# Substitutions in a minibinder against a lipocalin-like protein

The target was a lipocalin-like domain-containing protein from Flavobacteriaceae.

Target sequence: MRYLYSFLALTMLFVTFGCSQSINSGDIKEINGYWEIVKAKLPNEEEKDYTINSSIDFFQIEENGVGFRQKVMPQFNGEYLTNDIQEDLTVEFTNEGTFLHYKTEFAEWKEEIVKINKEQLVVKNENDIMYYYKRPVPFSLK

Starting minibinder sequence: DKEEIRERLIRLIELIEELREERGPDPVIDFVLNWAYQVLDDIEFQSEASAESALMSIYYWYKQLQ

This is the structural model for those sequences.
Amino acid sequence: MRYLYSFLALTMLFVTFGCSQSINSGDIKEINGYWEIVKAKLPNEEEKDYTINSSIDFFQIEENGVGFRQKVMPQFNGEYLTNDIQEDLTVEFTNEGTFLHYKTEFAEWKEEIVKINKEQLVVKNENDIMYYYKRPVPFSLK
Amino acid sequence: DKEEIRERLIRLIELIEELREERGPDPVIDFVLNWAYQVLDDIEFQSEASAESALMSIYYWYKQLQ
Repeated sequence: MRYLYSFLALTMLFVTFGCSQSINSGDIKEINGYWEIVKAKLPNEEEKDYTINSSIDFFQIEENGVGFRQKVMPQFNGEYLTNDIQEDLTVEFTNEGTFLHYKTEFAEWKEEIVKINKEQLVVKNENDIMYYYKRPVPFSLK
Repeated sequence: DKEEIRERLIRLIELIEELREERGPDPVIDFVLNWAYQVLDDIEFQSEASAESALMSIYYWYKQLQ
């Protein structure tokens, strides 16, 4: 009983410090690669669905949380045409959330990562718009 | 403001469309043009900063294509 209470108290202390968990650096590695936007959701719950002409984004973030995002064009052979225009990207880990900080020569903005795993990316922008991404489906041969 | 960004994006789209007419079908021009259409369609959902960055990136592409 005594060591059980001590163990539980210590465990509860760690749990309370971690109860507001944001996405960690291990989770961030799942962002790398290609994402296709499928939906935007406004704060008033209105939704916009994206179809076959959806934007394709490529993310590459190193272990130190620094990298880039760029727009890419899908091709028939399953590859993506790219260019050298990239948005500088830094990951910020805070007690209030995990944020993608974008910077170009024209502007800076951020998005909170709401969800990230191998199959889903959900972000929220500064206007509380939710963007839902999934991995791209194979390009049609039409 | 976003209305100004919208107006500038519409003009930029017209310029890219003129380039496409002059050169004929080109996958890079079509990609940039479709990207511009998507930004215009989504502009009410984006932050002003994100929309301005997209506008200027599309403009930079247009300048390189000339």

Every structure and every effect on binding described here was computed, not measured.

## Helix 3 and the loop before it

The first step put S53Y and M56Y into helix 3 of the binder, and predicted binding was weaker than for the starting design. S53 had hydrogen-bonded to target T104 and rested against target W109, while M56 lay against target F106. The variant could not be placed reliably on the target. Two tyrosines may have been too bulky for this aromatic patch, though neither was tested alone.

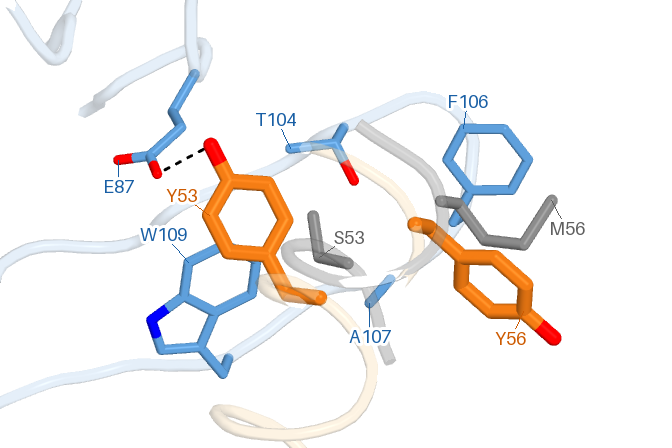
S53Y and M56Y near target T104, F106 and W109, with old side chains in gray, new ones in orange and target residues in blue. The close-ups each come from a single predicted structure, whose polar contacts are dashed; the text goes by what most predictions agree on, which may be fewer bonds.

S53R and S57D, again made in the starting design, were inferior by the score. S57 had only grazed target I85, whereas S53 had a hydrogen bond and packing to lose. No dependable binding mode emerged, so a poor fit of charged groups in place of the small serines remained only a possibility.

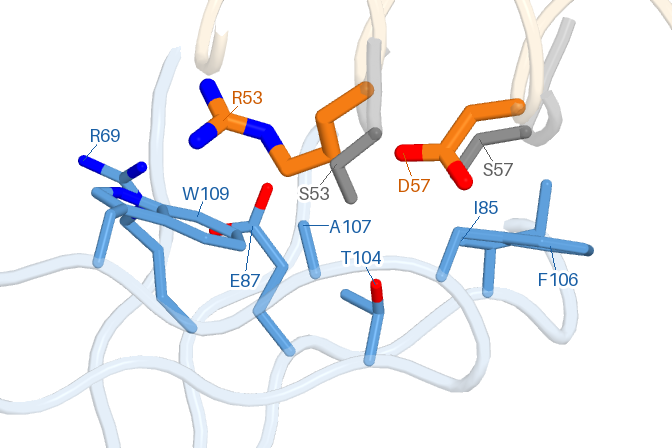
S53R and S57D near target R69, I85, E87, T104 and W109.

The next step combined Q46N and S47K in the binder's loop with A49Q in helix 3, and predicted binding weakened. All three original residues had made only glancing contacts, the loop pair around target N125 and N127, and A49 along target A107 to W109. The variant's placement was uncertain, leaving the cause unresolved, and the starting design stayed.

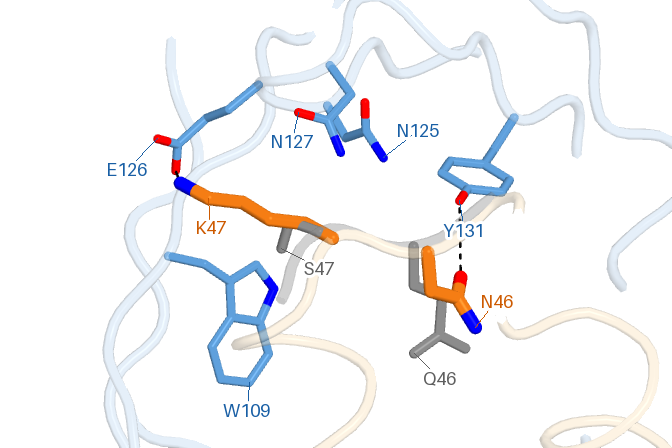
S47K and Q46N beside target W109, N125, E126, N127 and Y131.

A49G alone was superior by the score and became the best design so far. Like the alanine, the glycine only brushed target A107, E108 and W109. Elsewhere, binder E52 gained packing against target F106 and binder S57 gained hydrogen bonds to target N83, while binder F31 lost contact with target K71 and V72. Removing the methyl group may have let helix 3 settle differently against the target.

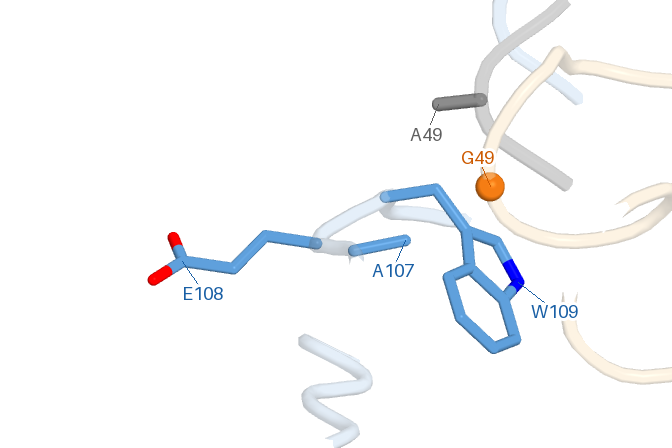
A49G opposite target A107, E108 and W109.

With G49F and S50G added to that design, predicted binding was far weaker. The pair put a large ring where there had been no side chain and removed the serine that lay against target W109. The complex could not be modelled with confidence. Crowding at binder position 49 was plausible, as was the loss of S50, and the step did not separate them.

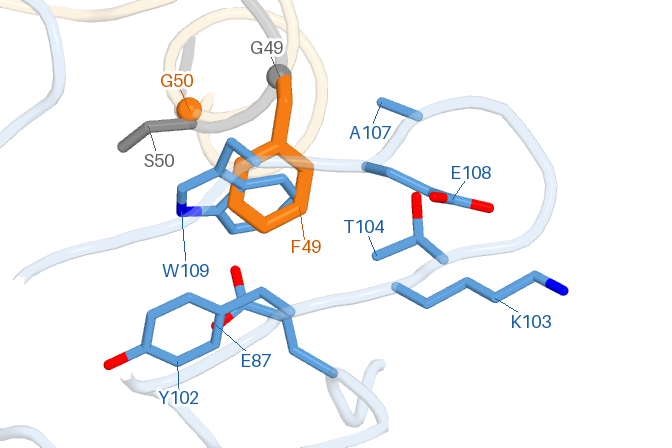
G49F and S50G laid onto the earlier design's pose, near target T104, A107, E108 and W109.

## The end of helix 2 and the turn into helix 3

D41N, in helix 2, was inferior by the score to the A49G design. The aspartate had formed a salt bridge with target K48, which the similarly sized but neutral asparagine scarcely reached. That was the visible change, although one substitution could not establish that the charge itself mattered.

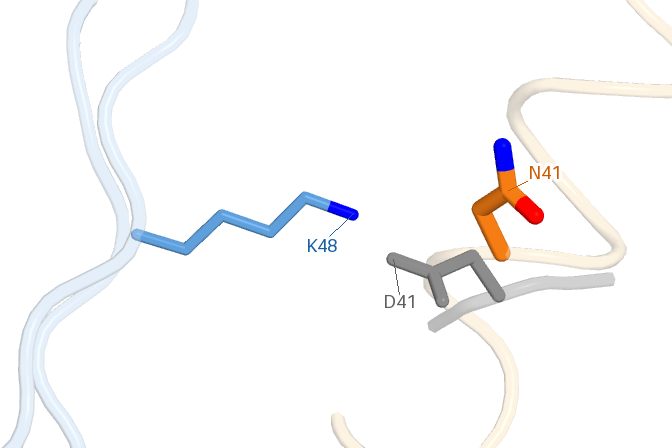
D41N next to target K48.

Predicted binding became stronger with F45W, at the end of helix 2, and the substitution was carried forward. The phenylalanine had packed against target L42 and I129, with a backbone hydrogen bond to target N125. Tryptophan kept these and added packing against target K48 and a backbone hydrogen bond to target N127. The gain may have come from fuller coverage of this largely hydrophobic strand surface, better backbone placement, or both.

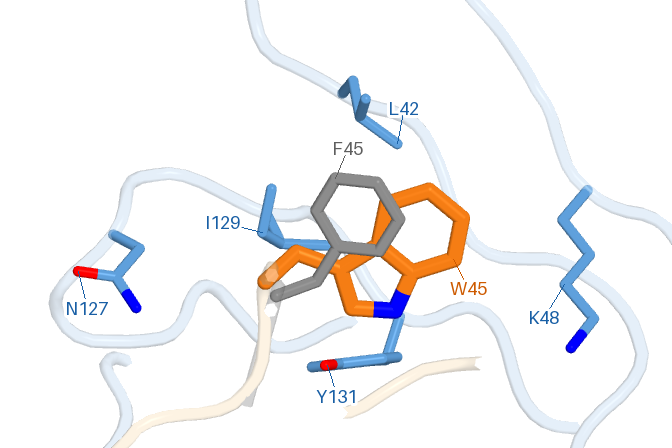
F45W among target L42, K48, N127, I129 and Y131.

The loop substitution S47T proved inferior by the score and was dropped. Serine had only skimmed target W109 and N125 to N127, whereas threonine, with its extra methyl group, packed against target N125 and E126. The added contact did not explain the result.

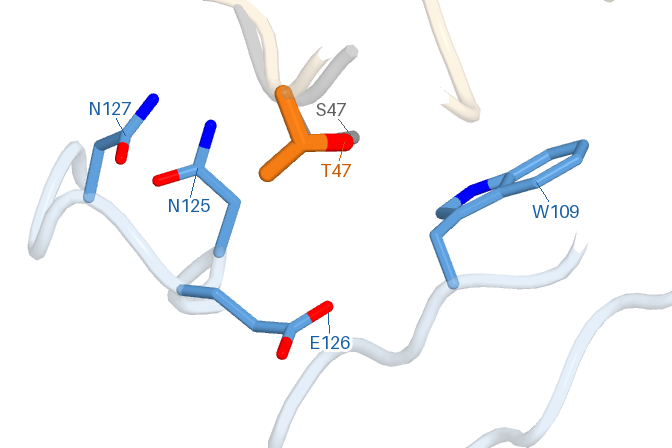
S47T alongside target W109, N125, E126 and N127.

S50T, the same chemical change in helix 3, made predicted binding much weaker. Serine had packed against target W109, and threonine hydrogen-bonded to it instead. Binder W45 lost its backbone hydrogen bonds to target N125 and N127, and binder V28 lost contact with target M73. Meanwhile, binder F31, V32 and W35 gained packing against target Q75, M73 and S54, respectively. Such widespread changes suggested that a branched side chain here shifted the binder at the expense of its backbone bonds.

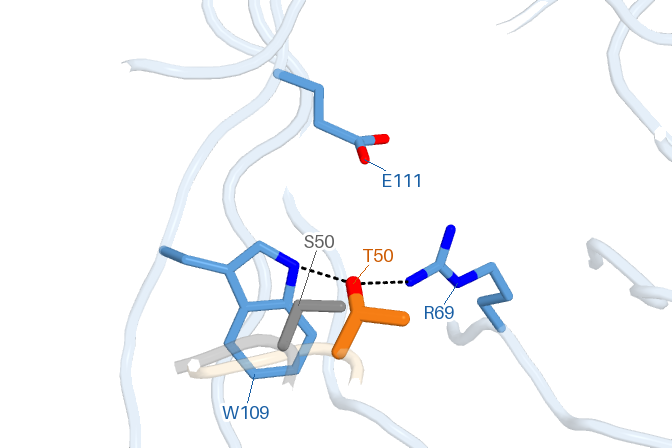
S50T near target R69, W109 and E111.

## Along helix 2 and across to helix 3

N34Y, in helix 2, was inferior by the score to the best design so far, which still carried only A49G and F45W. Asparagine had made marginal contact with target S54, while the tyrosine lay against both I52 and S54 in that target loop. The larger contact surface brought no benefit, for reasons the contacts did not reveal.

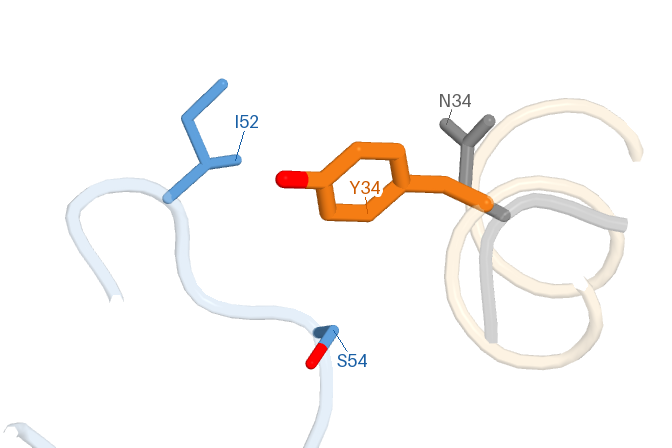
N34Y beside target I52 and S54.

W35E in helix 2 and Y60G in helix 3 together gave far stronger predicted binding, and both were kept. W35 had packed against target K71 and made a backbone hydrogen bond to target S54; the glutamate hydrogen-bonded to target S55 instead. Y60 had rested on target I85, whereas the glycine hardly met target N83 or I85. An acidic side chain may have suited the serines and lysine nearby, or shedding a bulky ring may have eased the fit. Neither substitution could be credited alone.

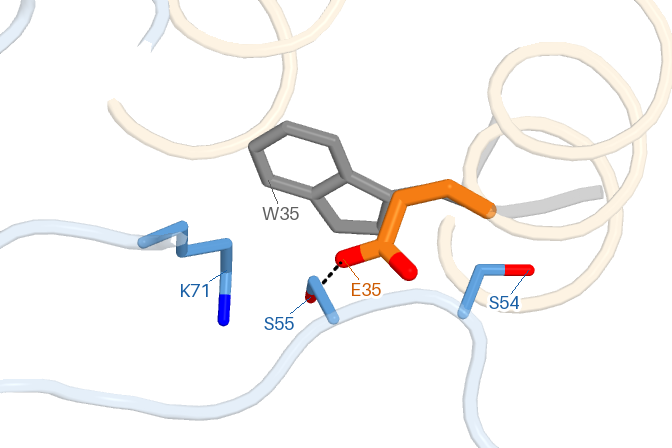
W35E with target S54, S55 and K71.

The following step introduced F31Q and W45I in helix 2 and Q46M in the loop. The result was superior by the score and became the best design so far. Q31 preserved the phenylalanine's packing against target M73 and its backbone hydrogen bond to target S54, and added hydrogen bonds to target Q75 and the backbone of target P74. I45 gave up packing against target A40 and K48 but retained target L42 and I129, and the backbone bonds at binder positions 45 and 46 survived.

Binder E35 also gained contact with target M73, while binder S57 and Q64 each lost an interaction with target N83. The glutamine amide, able to both donate and accept hydrogen bonds, offered a plausible explanation, but its contribution was not isolated.

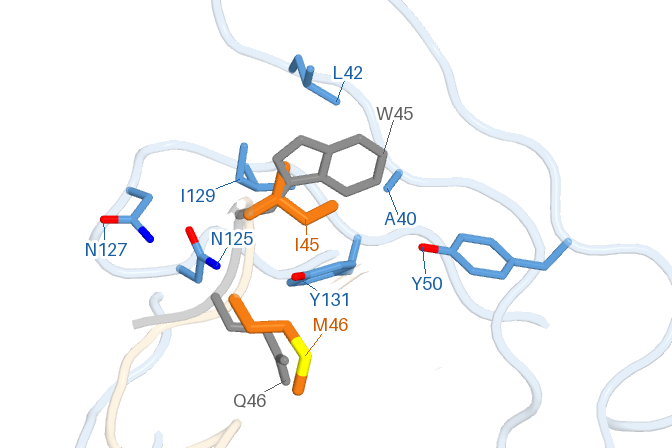
W45I and Q46M among target A40, L42, N125, N127 and I129.

D41R left predicted binding essentially unchanged and was not adopted. It replaced the salt bridge to target K48 with a positive charge close to that lysine, while binder S57 regained a hydrogen bond to target N83. Since charge reversal was tolerated here, loss of the salt bridge seemed an insufficient explanation for the earlier D41N result.

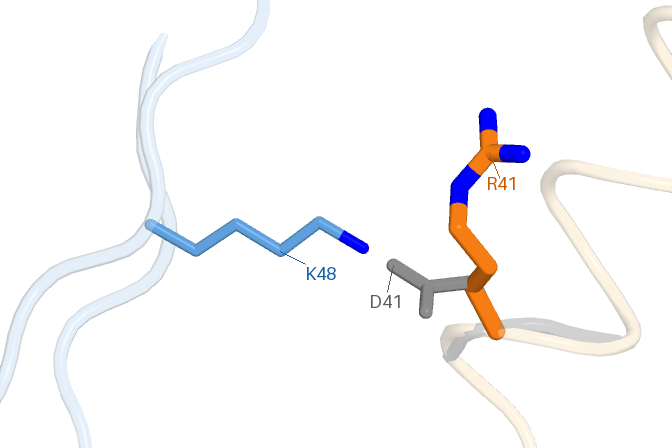
D41R next to target K48.

## The binding faces of both helices and their connecting loop

In helix 3, W61V was inferior by the score. The tryptophan had spread across target K71, V72, M73, L81, T82 and N83, whereas valine reached only L81 and N83 of that patch. Binder M56 gained packing against target F106 and binder S57 a hydrogen bond to target N83, but these apparently did not replace the broad coverage of an aromatic ring. W61 stayed.

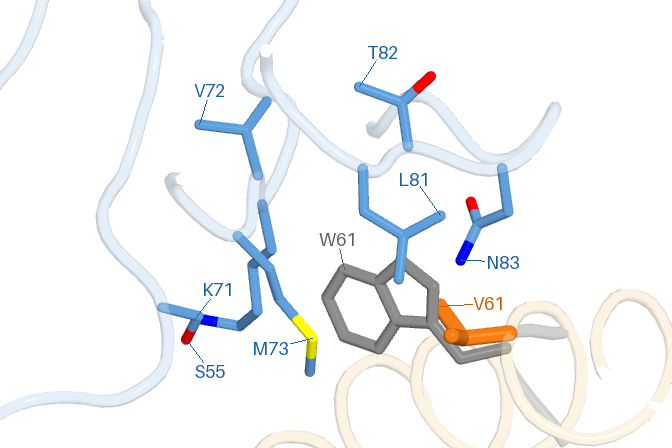
W61V against target K71, V72, M73, L81, T82 and N83.

Pairing N34Q with D42S in helix 2 made little difference by the score, and neither was retained. Q34 packed against target S54, which asparagine had only grazed. S42 kept the aspartate's hydrogen bond to target Y50 but lost its packing there and its salt bridge to target K48. Binder I45 also lost its backbone bond to target N127, while binder S57 gained a hydrogen bond to target N83. Gains and losses may have cancelled.

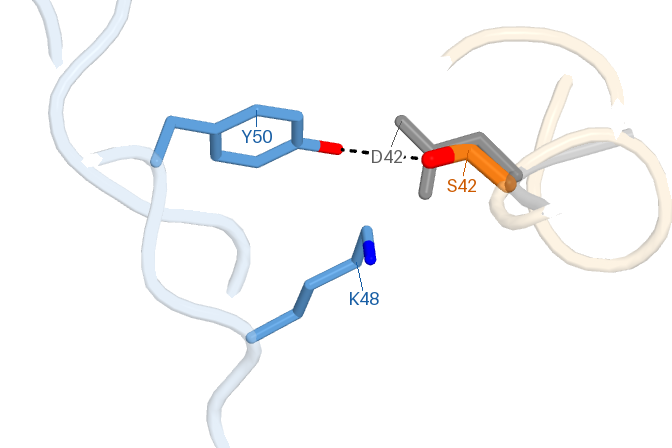
D42S beside target K48 and Y50.

With S47T in the loop and M56E and W61F in helix 3, predicted binding stayed about level, so the best design so far stood. T47 again packed against target N125 and E126. E56 lay against target F106, whereas methionine had merely brushed target I85, and binder S57 and Q64 gained contacts with target N83. F61 reached the same target residues as tryptophan, suggesting that a smaller aromatic ring could serve, although the accompanying substitutions could have masked its effect.

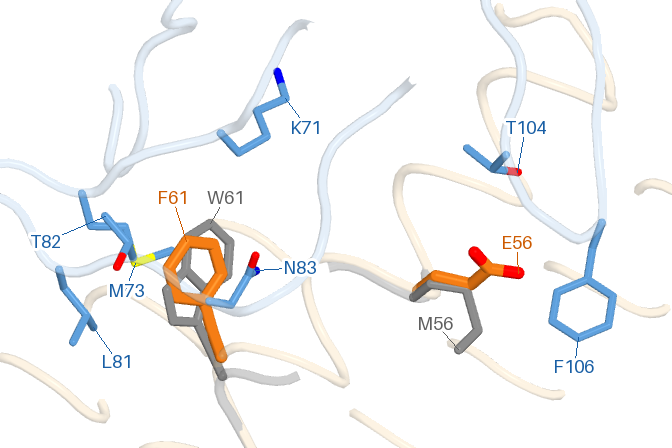
W61F and M56E with target K71, M73, L81, N83 and F106.

I45F, M46N and S50I, spanning the binder's loop, gave weaker predicted binding. F45 added packing against target A40 and K48 but lost the backbone bond to target N125. N46 traded a backbone bond to target N127 for a hydrogen bond to target Y131. I50 extended beyond target W109 to N125 and Y131, and binder M56, S57 and Q64 gained contacts too. As with S50T, a branched residue at position 50 coincided with lost backbone bonds, which may have outweighed the extra packing, though any of the three substitutions could have contributed.

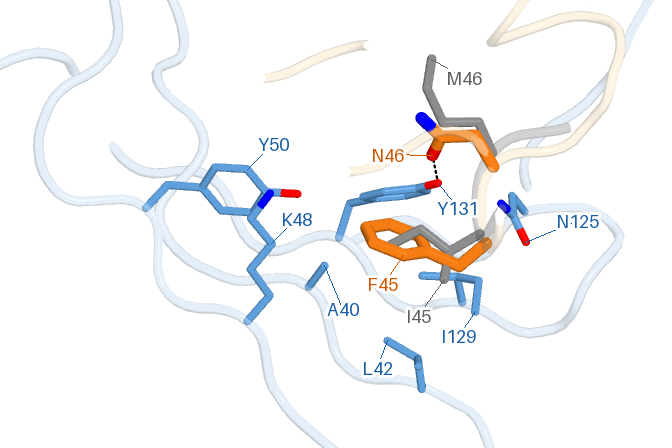
I45F and M46N among target A40, L42, K48, N125, I129 and Y131.

## The whole interface

The best design overall carried F31Q, W35E, F45I, Q46M, A49G and Y60G relative to the start. Its predicted binding was far stronger than the starting design's, and its interface was modelled with confidence.

Final minibinder sequence: DKEEIRERLIRLIELIEELREERGPDPVIDQVLNEAYQVLDDIEIMSEGSAESALMSIYGWYKQLQ

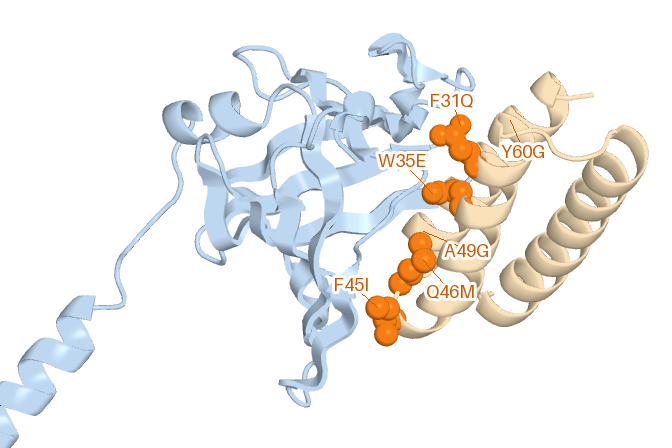
The final complex, with the target in pale blue, the binder in pale orange and side chains that differ from the start as orange spheres.

The predictions favored two hydrophobic anchors on the binder. One was an aromatic ring at position 61, covering target K71 to M73 and L81 to N83. The other was a hydrophobic side chain at position 45, such as isoleucine or tryptophan, against target L42 and I129, with the backbone at binder positions 45 and 46 bonded to the target's N125 to N127 stretch.

Along helix 2, the favored designs carried polar residues: Q31 facing target P74 and Q75, E35 facing target S55, and D41 and D42 near target K48, although those salt bridges did not appear indispensable. In helix 3 they kept small residues, with glycine at 49 and 60, serine at 50 and 53 against target W109, and serine at 57 beside target N83. Of these small residues, only G49 and S50 were supported by single substitutions.

The predictions argued against branching at binder position 50, combinations that put bulky residues at 49 or 53, and valine at 61, as well as N34Y, D41N and S47T on their own. Extra packing was an unreliable guide, especially when it came at the cost of backbone hydrogen bonds at the end of helix 2.